User: The target is a YdhG-like domain-containing protein: MATEPGDADVEAYVAAVEHPVRRRDAQRLLDLMGRISDERPRMWGSSIVGFGQYHYRYPSGREGDGPTASFSPRKAAITVYLPDGVGPHADELARLGAHTTGKGCLYLKDLDAVDLRVLEGIVRSSYETVTDGVFGSRAEG

The starting binder is a nanobody: QVQLVESGGGLVQAGGSLRLSCAASGFDDDIDSSYWYRQAPGKEREWVAAIADDDSSTEYADSVKGRFTISRDNAKNTVYLQMNSLKPEDTAVYYCYVVDGLFYWGQGTQVTVSA

The two are predicted to dock like this:
Amino acid sequence: MATEPGDADVEAYVAAVEHPVRRRDAQRLLDLMGRISDERPRMWGSSIVGFGQYHYRYPSGREGDGPTASFSPRKAAITVYLPDGVGPHADELARLGAHTTGKGCLYLKDLDAVDLRVLEGIVRSSYETVTDGVFGSRAEG
Amino acid sequence: QVQLVESGGGLVQAGGSLRLSCAASGFDDDIDSSYWYRQAPGKEREWVAAIADDDSSTEYADSVKGRFTISRDNAKNTVYLQMNSLKPEDTAVYYCYVVDGLFYWGQGTQVTVSA
Repeated sequence: MATEPGDADVEAYVAAVEHPVRRRDAQRLLDLMGRISDERPRMWGSSIVGFGQYHYRYPSGREGDGPTASFSPRKAAITVYLPDGVGPHADELARLGAHTTGKGCLYLKDLDAVDLRVLEGIVRSSYETVTDGVFGSRAEG
Repeated sequence: QVQLVESGGGLVQAGGSLRLSCAASGFDDDIDSSYWYRQAPGKEREWVAAIADDDSSTEYADSVKGRFTISRDNAKNTVYLQMNSLKPEDTAVYYCYVVDGLFYWGQGTQVTVSA
């Protein structure tokens, strides 16, 4: 059975991540988001692994596209992107374990330091929300 | 309100240089990463360069490595692409792409490199 070209590119990318904790955790997120989305992963840019694709229109009339669920293994942390923002997930984030956040980014240095069931719940909730076309106030401008 | 405004495109002879700018507003201090993409006529959009906001690390597509430099001025919330040693195959619309959890595309700026 032949692997789709996009799948092979992502697997090779993840296997080549130099930092061993990032590599381990990238594989975990690859599996987690694959289960949530039932989509094949694709590369966005040099380092973002994405599942699914959303389309939205800014209040100004400009349109945008991005992966519905995604992560990026960085030197300092792995970034999990939440297109609906971190705000809707505040209660779950309080129970997650070690993390920091930006406006729509969740930064994780070590998935062994978080409750993976809570993390899966956050990602699943975000994926379902974004799939339904709900981006919160962020996309509305 | 979020806005991305690209500028700096134009017509240049092979071997020349251009500097693209992408002024970002409405993001506060929450930008995670910024990218340049390009799309040549009849081709799919392709990634060119990336800069991470946390450690300022950069990455480049093999086709531009050594010739292009991405940078960011955090005080101006502006991402730049310095393009040197331009080739006709660099002709494309160049798009700014910024990530803060949502992924935001600019409108693009045309770069044309004549032989």

Where do they meet?

Reply: The site spans target strands carrying W44, I48, Y54, Y56, R74 and Y81, and loops carrying S47, K103, F135 and R138. Numbering is sequential along each chain, with no antibody scheme. All structures and binding outcomes here are computed, not measured. Each variant is compared with the baseline, the best design so far.

User: Binder D30 in CDR1 rests against target K103 and hydrogen-bonds to its backbone. True or false: D30L strengthens binding.

Reply: False; predicted binding weakens. Leucine lies against target G102 instead, and its side chain cannot hydrogen-bond, which probably explains the loss.

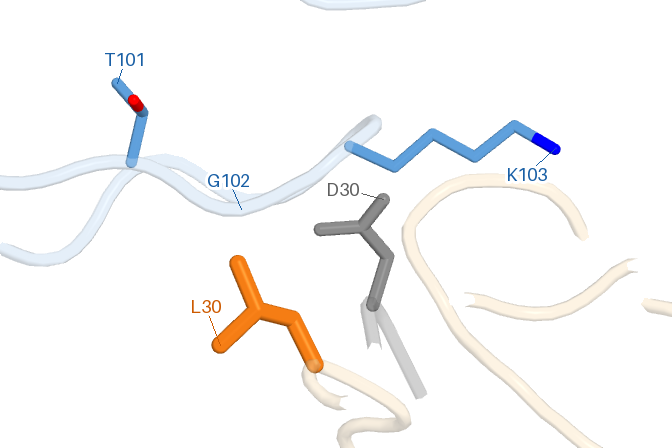
D30L near target G102 and K103, with the old side chain gray, the new one orange and target residues blue. Each close-up shows one of several predicted models, with close polar atoms joined by dashes; only those that persist from model to model count as bonds in the text.

User: Binder Y104 in CDR3 touches target Y58. Does Y104E tighten or loosen binding?

Reply: It loosens it, by prediction. Glutamate keeps that contact, adds a hydrogen bond to Y58 and forms a salt bridge with target R62. These exposed polar pairings may not make up for losing the ring.

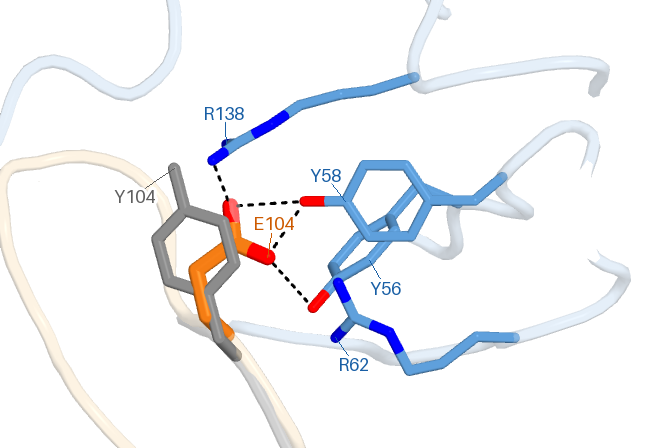
Y104E near target Y58 and R62.

User: Binder D55 in CDR2 only grazes target K75. Does the D55G variant bind more tightly than the baseline?

Reply: No; predicted binding is far weaker, with no reliable docked arrangement. So slight a contact does not explain this, though glycine might make the loop too flexible.

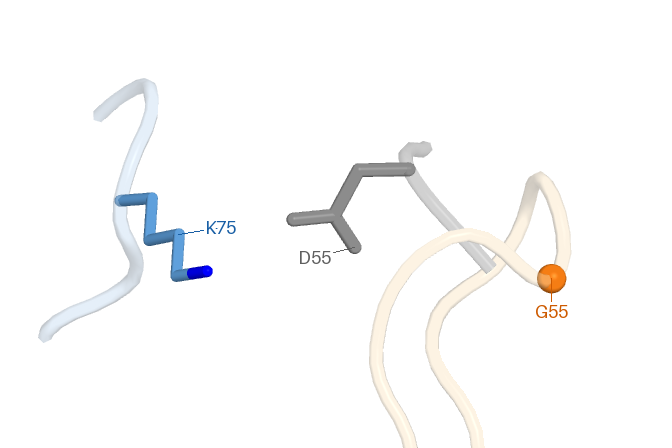
D55G near target K75, overlaid on the baseline's pose.

User: Binder D32 in CDR1 forms a salt bridge with target R74, hydrogen-bonds to Y81 and Y107, and touches C105. What would you expect from D32Y?

Reply: Far weaker binding, and the model cannot place the binder with confidence. A bulky, neutral ring probably fits poorly where a small acid satisfies several polar partners.

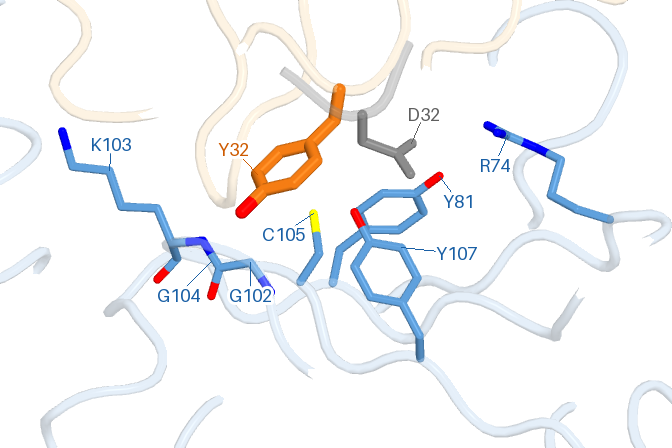
D32Y near target R74, Y81 and Y107, overlaid on the baseline's pose.

User: Binder S33 in CDR1 hydrogen-bonds to target R74. True or false: S33Q strengthens binding.

Reply: True, predicted binding improves, and this becomes the baseline. Glutamine hydrogen-bonds to target S47, S72 and Y81 and lies against I48, while binder Y35 gains a bond to target S46's backbone. The longer amide seems to reach partners that serine cannot.

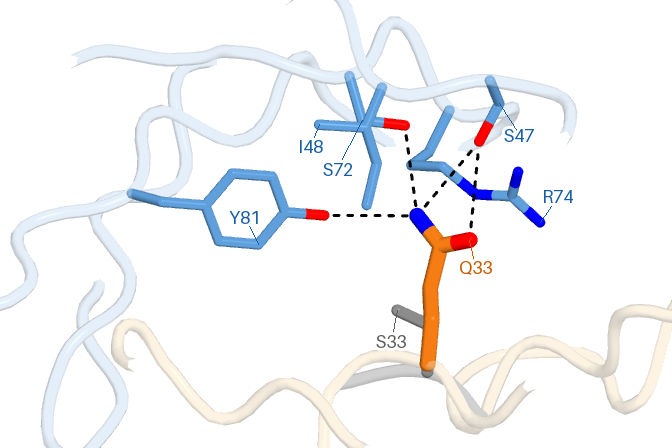
S33Q near target S47, I48, S72 and Y81.

User: Binder D100 in CDR3 has a backbone-to-backbone hydrogen bond with target G104 and a salt bridge with R138. Does D100R tighten or loosen binding?

Reply: It loosens it greatly in the prediction. Both interactions vanish, and arginine only brushes target K103, G104 and C105. A long, positive side chain is probably unwelcome near K103 and R138.

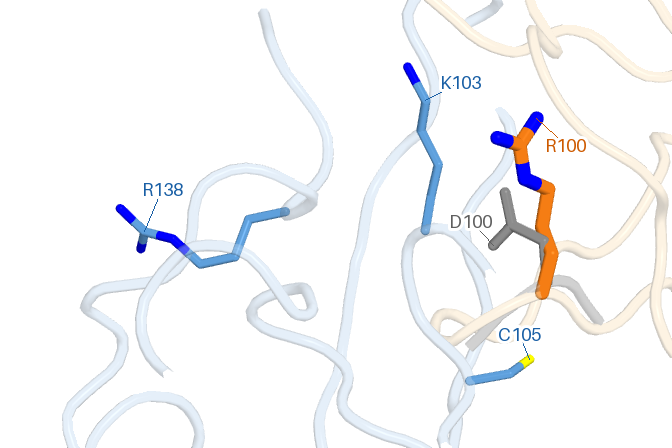
D100R near target K103, C105 and R138.

User: Binder L102 in CDR3 nestles among target Y54, Y56, P83, F135 and R138. Does L102F bind more tightly than the baseline?

Reply: Yes, it is predicted to, and the change is kept. Phenylalanine retains those neighbors and reaches target A139, likely filling this largely hydrophobic pocket more completely.

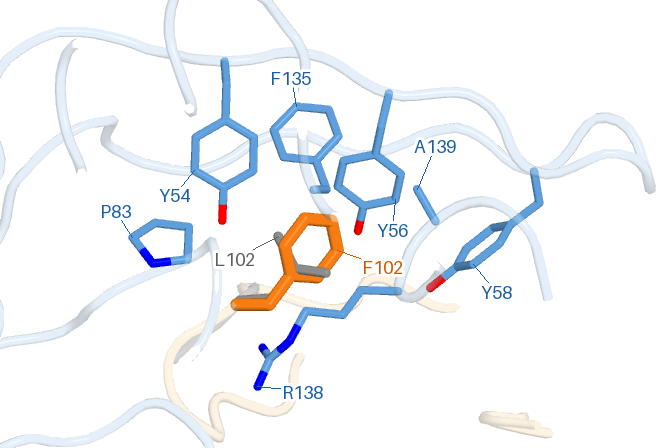
L102F near target Y54, Y56, F135 and A139.

User: Back at binder D100, with its bonds to target G104 and R138, what would you expect from D100E?

Reply: Probably no difference in predicted binding, so aspartate stays. Glutamate keeps the salt bridge but loses the backbone bond, which appears dispensable.

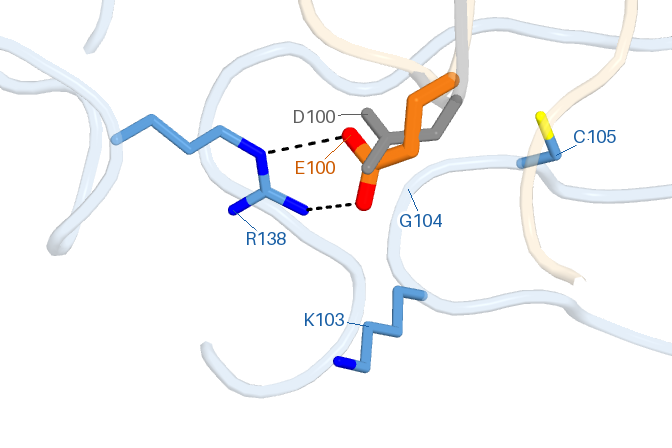
D100E near target G104 and R138.

User: Binder Y97 in CDR3 leans on target W44. True or false: Y97L strengthens binding.

Reply: True, computed binding improves, giving a new baseline. Leucine makes no lasting contact with the target, but binder F103 now meets target W44. The smaller residue may leave room for that ring to settle.

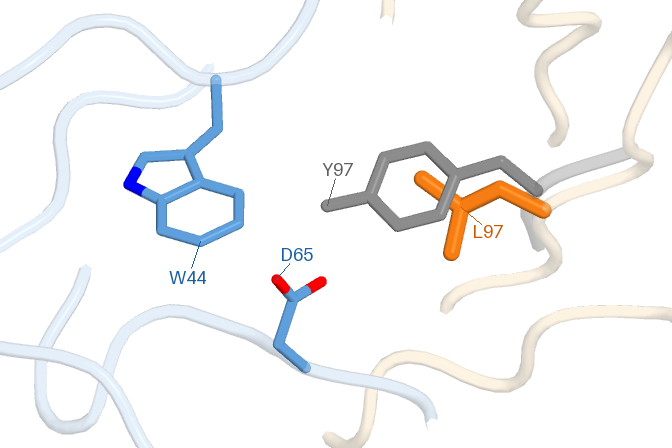
Y97L near target W44 and D65.

User: Binder F102 occupies the pocket running from target Y54 and Y56 to A139. Does F102M tighten or loosen binding?

Reply: Seemingly neither, by prediction, so phenylalanine stays. Methionine keeps all the neighbors except target R138, suggesting that a ring is not essential.

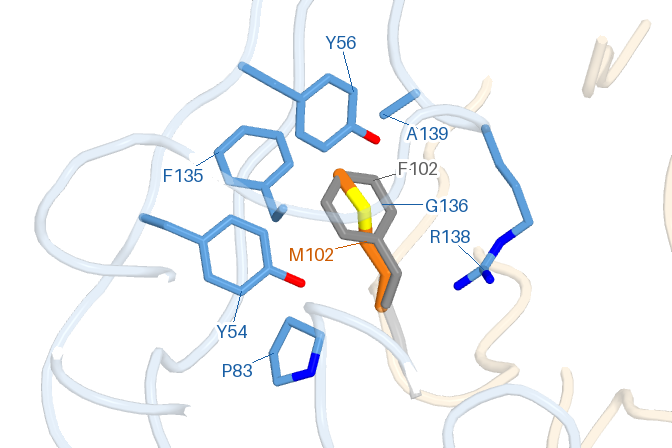
F102M near target Y54, Y56, F135 and A139.

User: Binder Y35 in CDR1 touches target G45 and I48 and hydrogen-bonds to S46's backbone. Does Y35H bind more tightly than the baseline?

Reply: No, predicted binding is essentially unchanged, and tyrosine remains. Histidine only skims target W44, G45 and I48, so the lost contacts may contribute little.

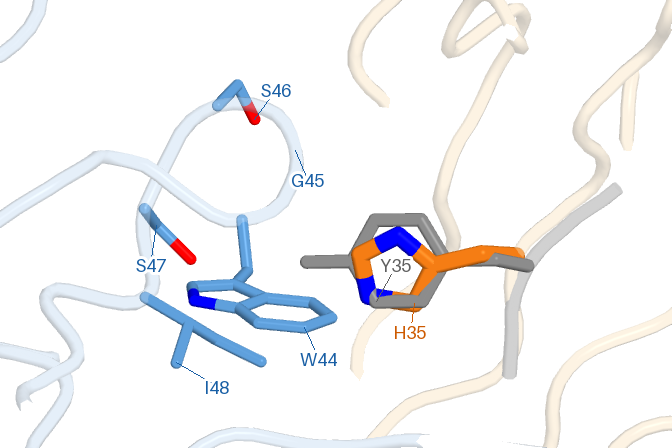
Y35H near target W44, G45 and I48.

User: Binder A52 in CDR2 is just within reach of target R74. What would you expect from A52Q?

Reply: About the same computed affinity, so it is not adopted. Glutamine rests on R74 and hydrogen-bonds to it, and binder D32 regains a salt bridge there. Binder D55 loses one it has formed with R74, so the arginine may simply be trading partners.

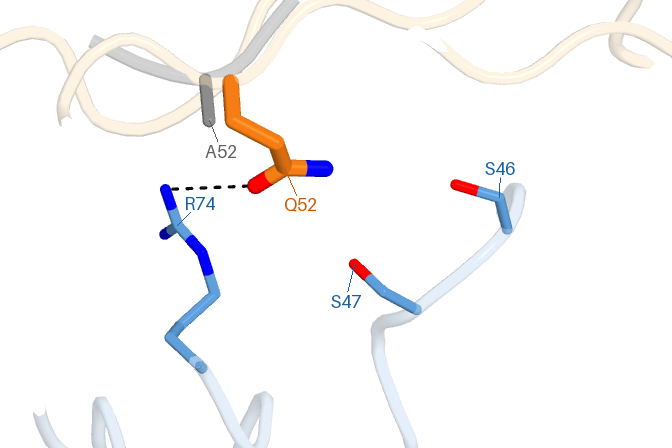
A52Q near target R74.

User: Binder D100 still pairs with target G104 and R138. True or false: D100S strengthens binding.

Reply: False; predicted binding holds level, and the baseline stands. Serine loses both bonds, while binder D28 and D29 form salt bridges with target K103 and R138, respectively, perhaps compensating. Arginine's penalty here therefore seems to reflect its charge or bulk more than the missing acid.

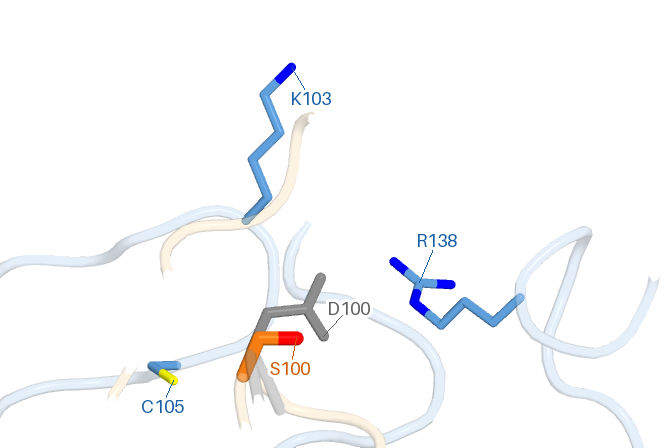
D100S near target K103, C105 and R138.

User: Returning to binder F102, among target Y54, Y56 and F135, does F102Y tighten or loosen binding?

Reply: Neither in the prediction, so it is not kept. Tyrosine touches the same residues, and its hydroxyl finds no evident partner.

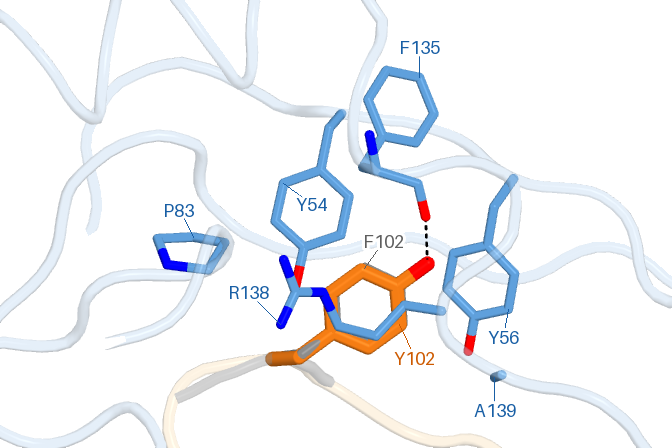
F102Y near target Y54, Y56, F135 and R138.

User: Binder D28 in CDR1 makes glancing contact with target K103. Does D28F bind more tightly than the baseline?

Reply: No, modelled binding is much the same, and aspartate stays. The ring finds no stable hold on the target, probably because it sits at the rim of the interface.

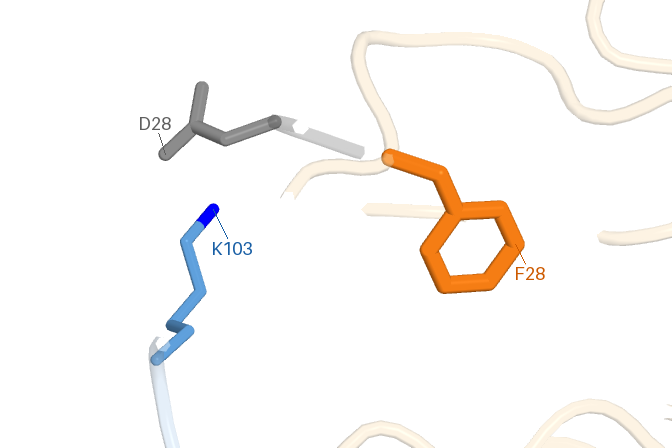
D28F near target K103.

User: And what would you expect from D28Q, at that same glancing contact with target K103?

Reply: Probably nothing; predicted binding is similar and the baseline remains. Glutamine also makes no persistent contact, suggesting the charge here matters little.

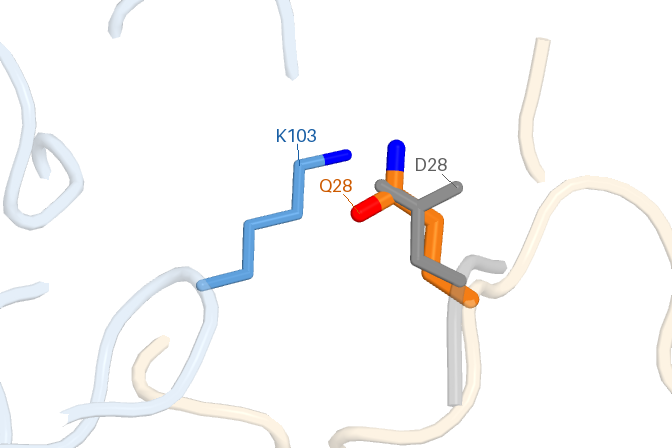
D28Q near target K103.

User: Binder Y35 still meets target G45, S46 and I48. True or false: Y35N strengthens binding.

Reply: False; computed binding is essentially unchanged, so tyrosine stays. Asparagine falls out of steady contact, and binder Q33 loses its bond to target S72. As with histidine, the rest of the interface apparently suffices.

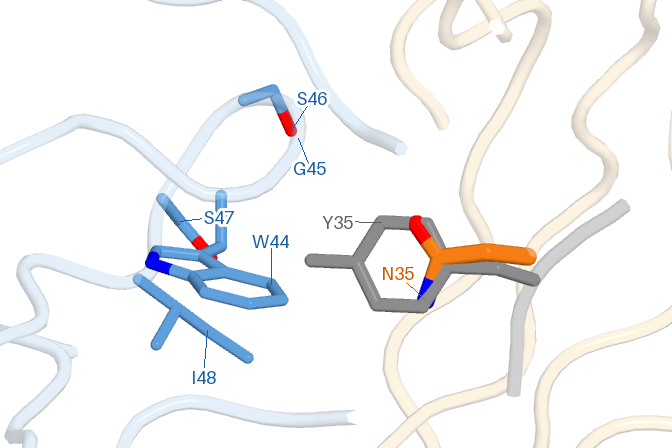
Y35N near target G45, S46 and I48.

User: Which design is best overall?

Reply: The one carrying S33Q, L102F and Y97L, which has a confidently modelled interface and is predicted to bind far better than the start: QVQLVESGGGLVQAGGSLRLSCAASGFDDDIDQSYWYRQAPGKEREWVAAIADDDSSTEYADSVKGRFTISRDNAKNTVYLQMNSLKPEDTAVYYCLVVDGFFYWGQGTQVTVSA

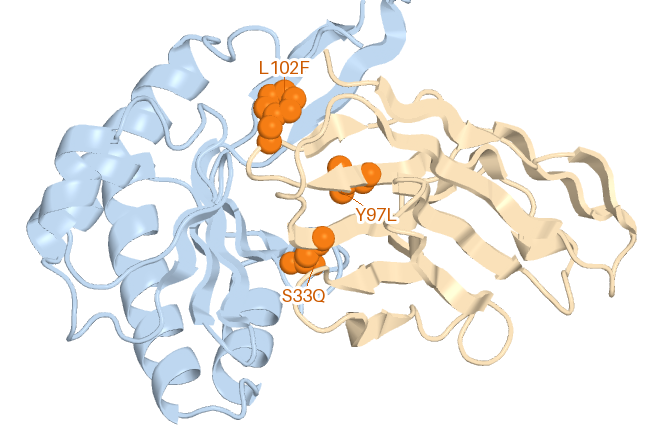
The final complex, with the target pale blue, the binder pale orange and the changed side chains as orange spheres.

User: What does this target want from a binder?

Reply: The predictions favor a large, mostly nonpolar side chain at binder 102, in the pocket around target Y54, Y56 and F135. Phenylalanine beats leucine, and methionine or tyrosine does about as well as phenylalanine. Beside it, binder F103 meets target W44 and I48, apparently helped by leucine in place of tyrosine at binder 97. On the polar side, glutamine at binder 33 bridges target S47, S72 and Y81.

The predictions also favor keeping binder D30, D32, D55 and Y104, though each is tested against only one alternative. They especially disfavor tyrosine at binder 32, glycine at 55 and arginine at 100. Binder positions 28, 35 and 52 tolerate the changes tried, and extra hydrogen bonds or salt bridges alone do not ensure tighter predicted binding.